Fitting a nanobody to ribosomal protein bL21

How does a binder grip a surface made mostly of β-strands, where greasy side chains lie beside charged and amide groups? It must cover the nonpolar parts while giving any polar group it buries a partner to replace water. The target here is large ribosomal subunit protein bL21 from Spirochaetia, and the binder is a nanobody. All structures are computed, so read every effect on binding as a prediction, not a measurement.

Target sequence: MTVMQAVIQVGGKQYRVAQDTVFFAELTGTEPGKDLTINEVLSVSGNGQIKVGQPFLSGASVTAKVVEEVKGPKIVGVFYRTKKHNHRKWGHRQSYHKLQVTSIKA

Starting nanobody: EVQLVESGGGVVQPGGSLRLSCAASGFDVRYNAMYWYRQAAGIERELIAAIYSSGSTEYVDSVKGRFTISRDNSENTMYLQMNSLRAEDTGLYYCARKLTILFPGYDEYDFDSWGQGTLVTVSS

The two are predicted to dock like this:
């Protein structure tokens, strides 16, 4: 047997996940401790089969627990600035939701 | 440090039963998908059972109805109850924790850990 996987879209980004995969997405609007239902499922695969959406599989969903809000890696330096001498020593730490996939419905 | 230690293997007659244990340390079995694999001589390891953090389970067809995967969260231990054993069940049984983390920027990391295996021999 092979483990079921899905490609999902969250916050405009795509993630290839299986049950219990941990991933980090931009803040989702769902509070930590709650479940997020993801209906934008691009594909589901497992046991020698693949289903591919156009662009999303109708009737498919992925449920993930919003585990916590975390800061991403410290961001140091220049993003959009045009001058290297205009450095800010402190970075803006991007906030993410840490998610864990609890189920995949194909 | 993640460690997995299997025990409970042995020699048993066809139709017999064994219960394998997988003692885990360095992580919590409650929040991780865990797996049993087996390897017969000269064959690649095959996945035979999974238990997910939700408590849901999956089995390969050849063991459905005979094997039951379970865990005891207070003991941080996974089990495989094997009933109605057959000669083809002979092999080295491994437990595994397989964890995939997708960090920001789409970097994927796999944190797979394996036990050393416990031998099950089914013979007359």
């Amino acid at each position: 047997m092979t483990v079921m996987q899905a490609v999902i879209q969250v916050g405009g980004k795509q993630y290839r996940v299986a049950q219990d995969t941990v991933f980090f997405a931009e803040l989702t609007g769902t509070e930590p401790g709650k479940d997020l239902t993801i209906n934008e499922v691009l594909s589901v695969s497992g046991n020698g089969q693949i289903k591919v959406g156009q662009p999303f599989l109708s009737g498919a969903s992925v449920t993930a627990k919003v585990v916590e809000e975390v800061k991403g890696p410290k961001i140091v330096g220049v993003f959009y600035r045009t001058k290297k001498h205009n450095h800010r020593k402190w970075g803006h730490r991007q906030s993410y939701h840490k998610l864990q996939v609890t189920s995949i419905k194909a | 440090e993640v460690q997995l230690v299997e025990s409970g293997g042995g020699v048993v007659q066809p139709g017999g039963s064994l219960r394998l244990s997988c003692a885990a340390s360095g992580f919590d079995v409650r929040y991780n998908a865990m797996y049993w694999y087996r390897q017969a001589a000269g064959i690649e390891r095959e996945l035979i059972a999974a238990i997910y953090s939700s408590g849901s389970t999956e089995y390969v067809d050849s063991v459905k109805g005979r094997f039951t995967i379970s865990r005891d969260n207070s003991e941080n231990t996974m089990y495989l109850q094997m009933n109605s054993l057959r000669a083809e069940d002979t092999g080295l049984y491994y437990c595994a924790r397989k964890l995939t983390i997708l960090f920001p920027g789409y970097d994927e990391y796999d944190f797979d850990s394996w036990g050393q295996g416990t031998l099950v021999t089914v013979s007359s």

Numbering is sequential along each chain, with no antibody scheme applied. In the starting design, which is the first lead, CDR3 pairs its backbone with target V22 and F24, while CDR1 and CDR2 gather around target Q19 and D20. Each mutant is made from the current lead and compared with it, and all substitutions are in the binder.

Q: True or false: the L99Q mutant is predicted to outperform the current lead.

A: False, it is predicted to underperform. L99 in CDR3 only grazes target D20 and V22, yet with glutamine there is no reliable bound structure. A polar amide may be a poor substitute for leucine in supporting the loop.

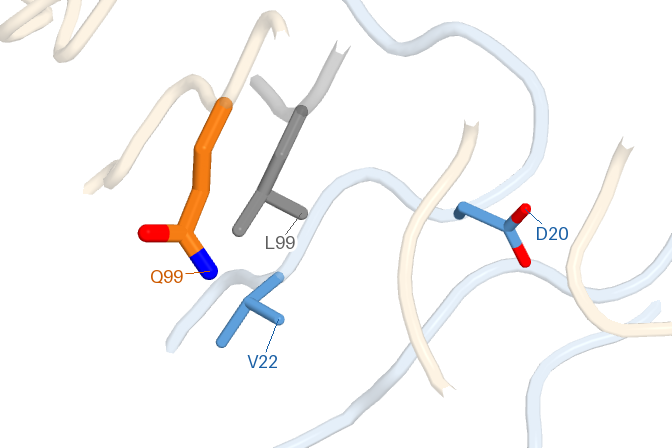
L99Q is shown with the old side chain in gray, the new one in orange, and target D20 and V22 in blue. Dashes in these pictures mark polar contacts in a single prediction; a bond that most other predictions lack is treated as absent in the text.

Q: What happens to affinity when E58F is introduced?

A: Predicted affinity falls sharply. E58 in CDR2 makes slight contact with target M1, and the mutant cannot be placed with confidence. Phenylalanine can pack well against methionine, but here the ring may be too bulky, or the lost charge may matter.

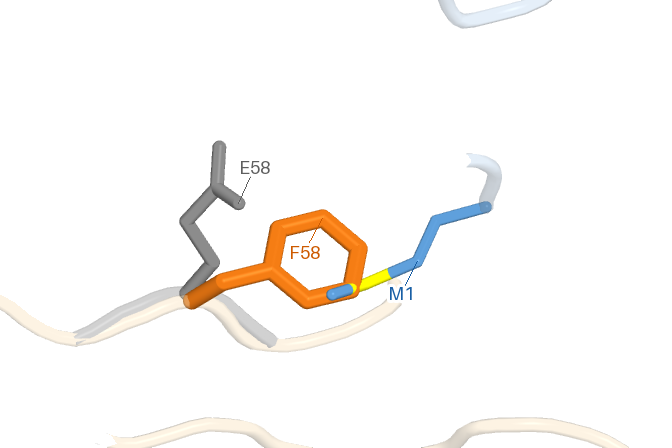
E58F is overlaid on the lead's pose beside target M1.

Q: True or false: with Y52F+S54P, the nanobody no longer binds as well as the current lead.

A: True, it is expected to bind far less well. In CDR2, Y52 rests against target Q19 and S54 hydrogen-bonds to it, whereas the mutant's contacts are uncertain. Both substitutions remove a hydroxyl, and proline also constrains the backbone, so either could be responsible.

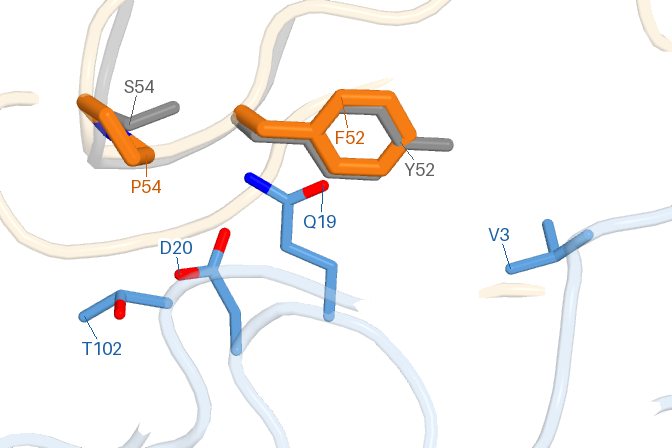
Y52F+S54P is overlaid on the lead's pose near target V3, Q19, D20 and T102.

Q: Is E58Y+F103M an improvement over the current lead?

A: No, it is a large step backward in predicted binding. The pair puts a ring at position 58, near target M1, and removes the CDR3 ring that lies against target F24. No dependable complex emerges. The E58F result suggests that tyrosine could account for the loss, leaving the effect of methionine unknown.

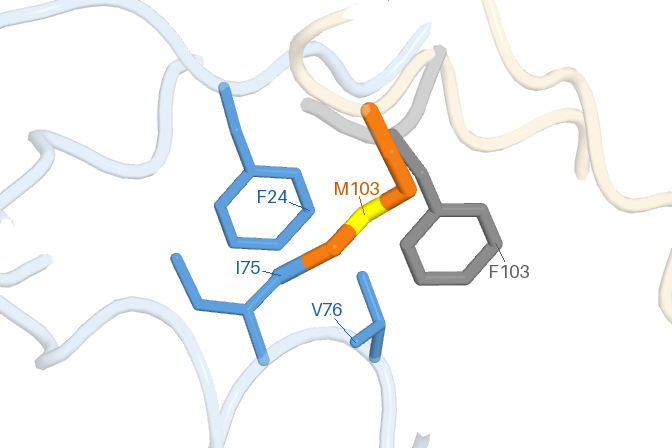
The F103M substitution is shown with target F24, I75 and V76.

Q: True or false: S53N would outperform the current lead in binding.

A: False, it is predicted to underperform badly. S53 in CDR2 hydrogen-bonds to target D20 through both backbone and side chain, and the mutant has no clear binding position. Asparagine is also polar, but it is probably too long for the geometry that serine allows.

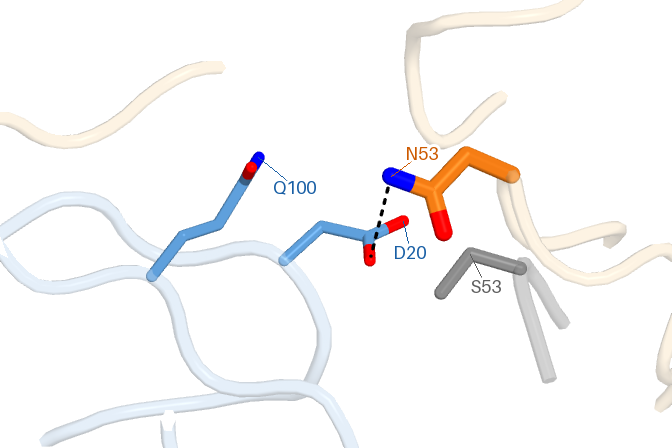
S53N is shown with target D20 and Q100.

Q: What does Y52Q do to affinity?

A: Computed affinity drops steeply. Tyrosine offers target Q19 a broad, rigid face to lean on, and with glutamine the interface becomes uncertain. A flexible amide likely cannot replace that surface.

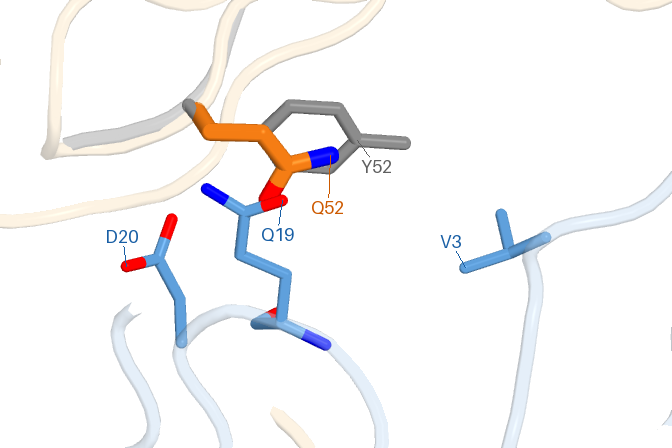
Y52Q is superimposed on the lead's pose near target V3, Q19 and D20.

Q: True or false: Y52S+S53N leaves the nanobody binding less well than the current lead.

A: True, modeled binding is much weaker. The pair removes the ring beside target Q19 and replaces the serine bonded to target D20, and no trustworthy arrangement results. S53N is damaging alone, and shrinking its neighbor brings no rescue.

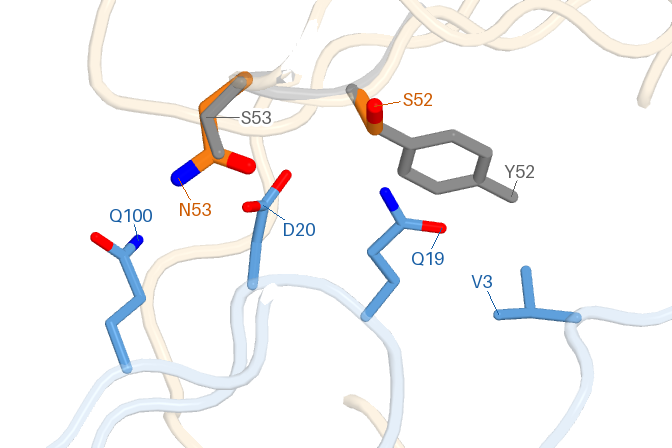
Y52S+S53N is superimposed on the lead's pose with target V3, Q19, D20 and Q100.

Q: Does S53N+F103M improve on the current lead?

A: No, predicted binding is far worse. Hydrogen bonding to target D20 and aromatic packing against target F24 are both at stake, and the new contacts cannot be assigned. Since S53N alone causes a large loss, this says little about F103M.

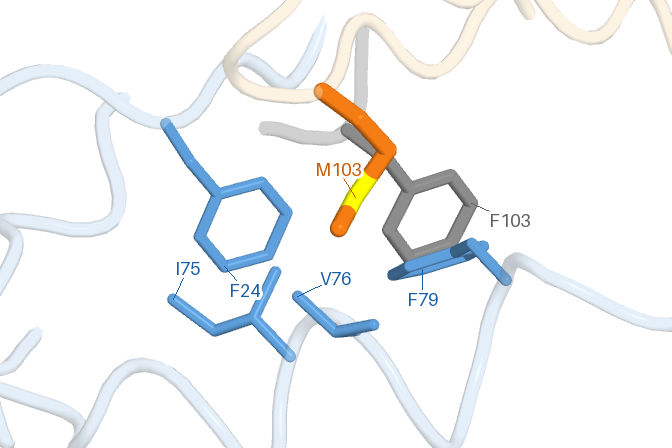
The F103M substitution appears with target F24, I75, V76 and F79.

Q: True or false: the S56Q mutant would bind better than the current lead.

A: False, it is expected to bind worse. S56 in CDR2 hydrogen-bonds to target Q19, while the mutant finds no convincing placement. Glutamine's longer reach may overshoot a partner that serine meets at close range.

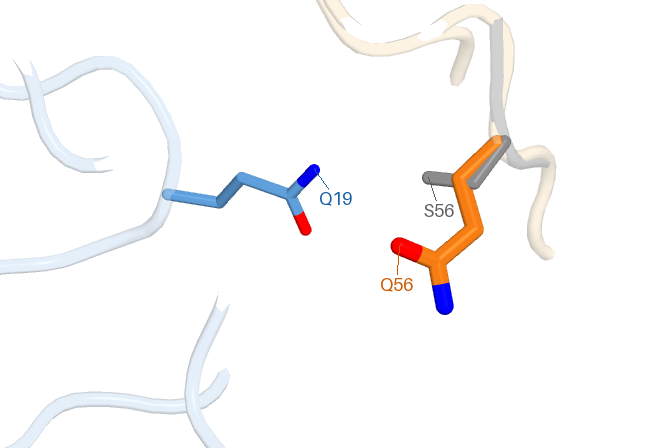
S56Q is overlaid on the lead's pose next to target Q19.

Q: How does affinity respond to Y59M+P104W?

A: Predicted affinity falls. Y59 in CDR2 just brushes target M1, while P104 in CDR3 nestles against target F24 and Y96. The mutant's pose is unresolved. Exchanging compact proline for tryptophan may crowd that spot or loosen the loop, although Y59M could contribute too.

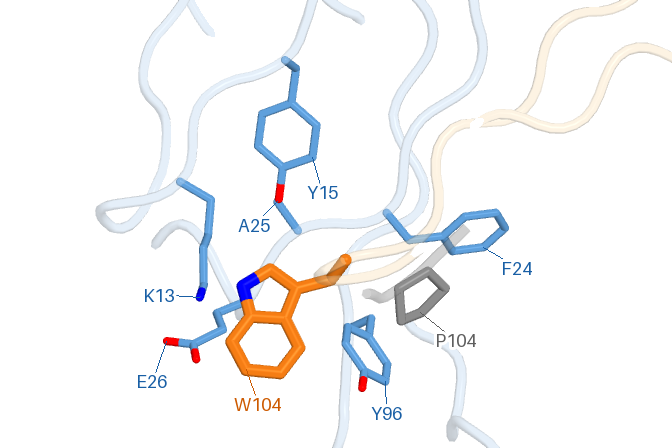
The P104W substitution is shown among target K13, Y15, F24, A25, E26 and Y96.

Q: True or false: with L99A, binding falls short of the current lead's.

A: True, and by a wide predicted margin. Alanine gives no reliable complex, and leucine's light contact with target D20 and V22 does not explain so large a loss. As glutamine costs less than alanine, both bulk and nonpolar character may help hold CDR3 in shape.

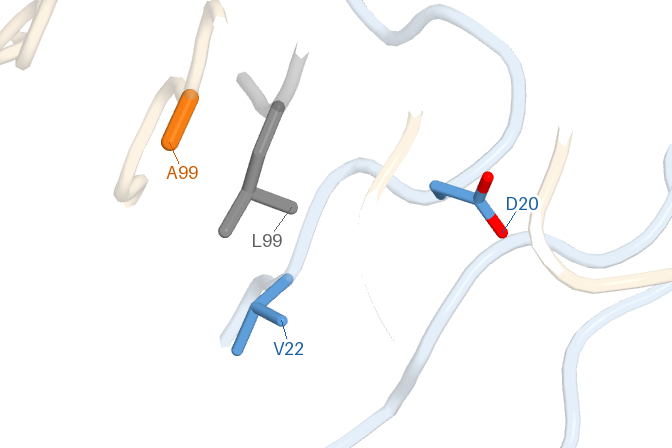
L99A is shown with target D20 and V22.

Q: Is L102I an improvement for binding the target?

A: Yes, a large predicted improvement, and this mutant becomes the current lead. Like leucine, I102 in CDR3 sits against target Y15, T21 and F23 and forms backbone-to-backbone hydrogen bonds with target V22 and F24. Unchanged partners cannot explain the gain. One plausible reason is that β-branched isoleucine favors the extended backbone needed for strand pairing.

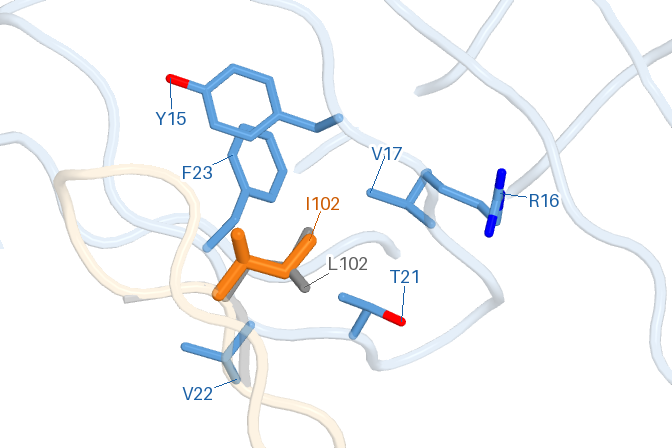
L102I is shown with target Y15, R16, V17, T21, V22 and F23.

Q: True or false: S53I+I101L would outperform the current lead.

A: False, it is computed to bind far worse. Isoleucine at 53 has no hydroxyl for target D20, and leucine at 101 removes β-branching from a CDR3 residue that touches target V22 and F24. The new interface is uncertain. The loss fits the earlier sensitivity of position 53, but neither substitution is isolated.

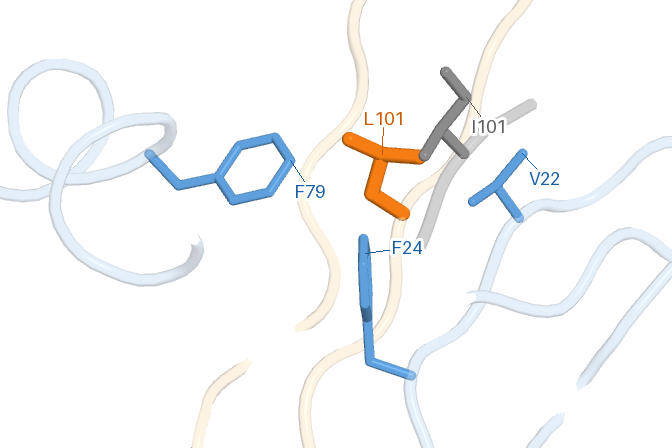
The I101L substitution is shown with target V22, F24 and F79.

Q: What happens to affinity when Y31T is introduced?

A: Predicted affinity rises, and Y31T joins L102I in the current lead. This CDR1 position makes a backbone hydrogen bond to target Q100 with either residue, so the contacts leave the gain unexplained. The ring appears dispensable, and threonine may suit the loop better.

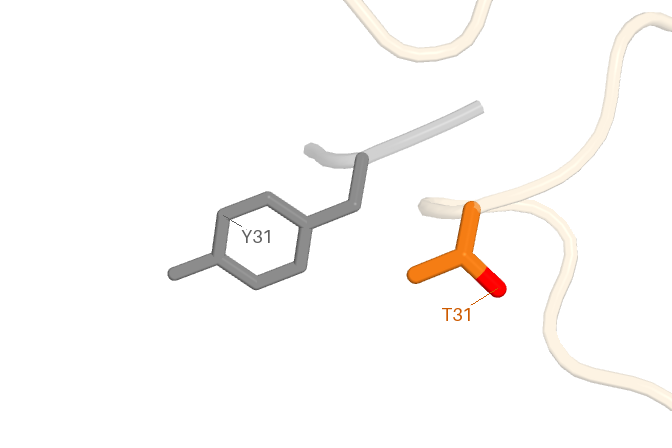
Y31T is shown alone, with no target residue near enough to draw.

Q: True or false: with Y35F+Y106D, the nanobody no longer binds as well as the current lead.

A: False, it is predicted to bind better, and both substitutions are carried forward. In CDR1, Y35 hardly reaches target V3, whereas F35 packs against it. In CDR3, Y106 lies against target K13, whereas D106 only skims target Q14. Losing the hydroxyl may suit the nonpolar valine, and aspartate may benefit from nearby positive charge, though it forms no modeled salt bridge. The credit belongs to the pair.

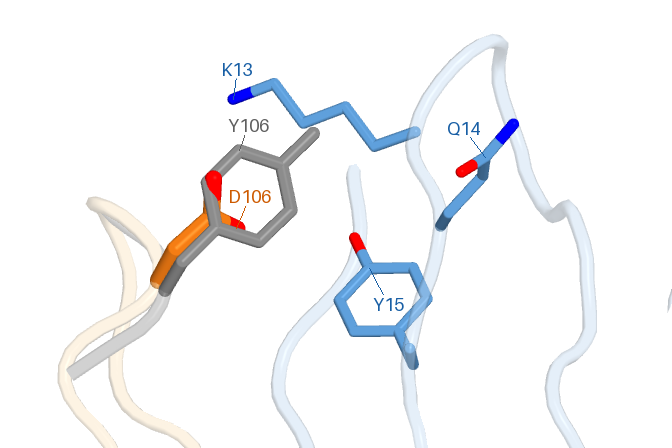
The Y106D substitution is shown with target K13, Q14 and Y15.

Q: Is E58D an improvement over the current lead?

A: No, predicted binding is on par, so the lead keeps glutamate. E58 packs against target M1 in this lead, and D58 does the same. Set beside the aromatic mutants, this suggests that a modestly sized acidic residue fits here and that its exact length matters little.

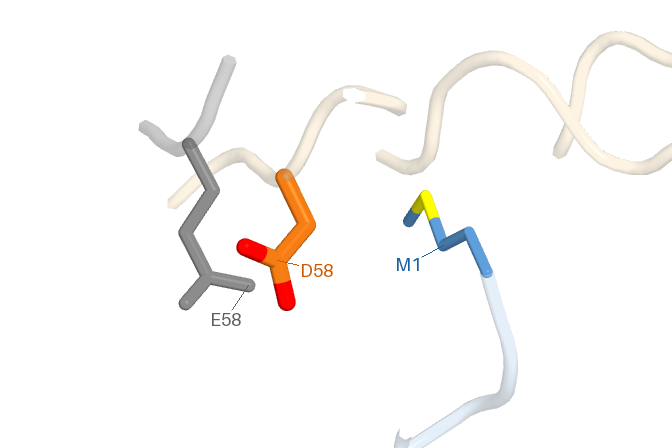
E58D is shown beside target M1.

The best design overall is Y31T+Y35F+L102I+Y106D, which has a confidently modeled interface and is predicted to bind far better than the start.

Final nanobody: EVQLVESGGGVVQPGGSLRLSCAASGFDVRTNAMFWYRQAAGIERELIAAIYSSGSTEYVDSVKGRFTISRDNSENTMYLQMNSLRAEDTGLYYCARKLTIIFPGDDEYDFDSWGQGTLVTVSS

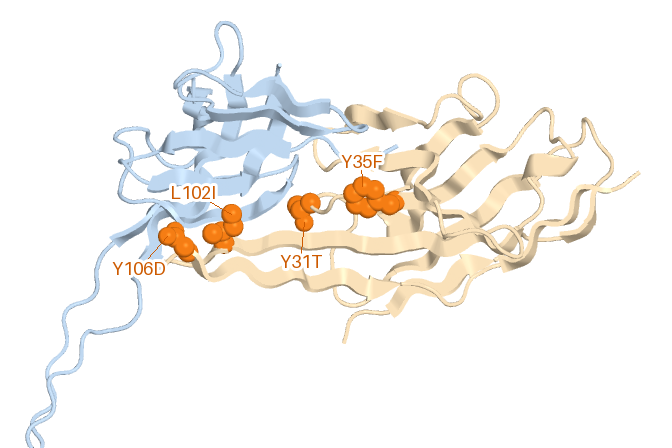
The whole final complex shows the target in pale blue and the binder in pale orange, with side chains that differ from the start as orange spheres.

The predictions favor a binder whose CDR3 runs alongside the target strand from T21 to F24. Binder T100 and I102 supply the backbone pairing, and isoleucine in place of leucine at 102 gives the largest gain. Binder I101, F103 and P104 lay nonpolar surface over target V22, F24 and Y96, while binder E108 forms a salt bridge with target R16.

Around target Q19 and D20, the favored binder has A33, an aromatic Y52, and small hydrogen-bonding serines at 53, 54 and 56. Against target M1 it has L47, V60 and either acidic residue at 58. The models also prefer leucine at binder position 99, threonine over tyrosine at 31, and F35 together with D106. They argue against rings at 58, larger side chains at 53 or 56, loss of the ring at 52, and a small or polar residue at 99. Substitutions at 54, 59, 101, 103 and 104 appear only in losing pairs, so the case against each is less certain.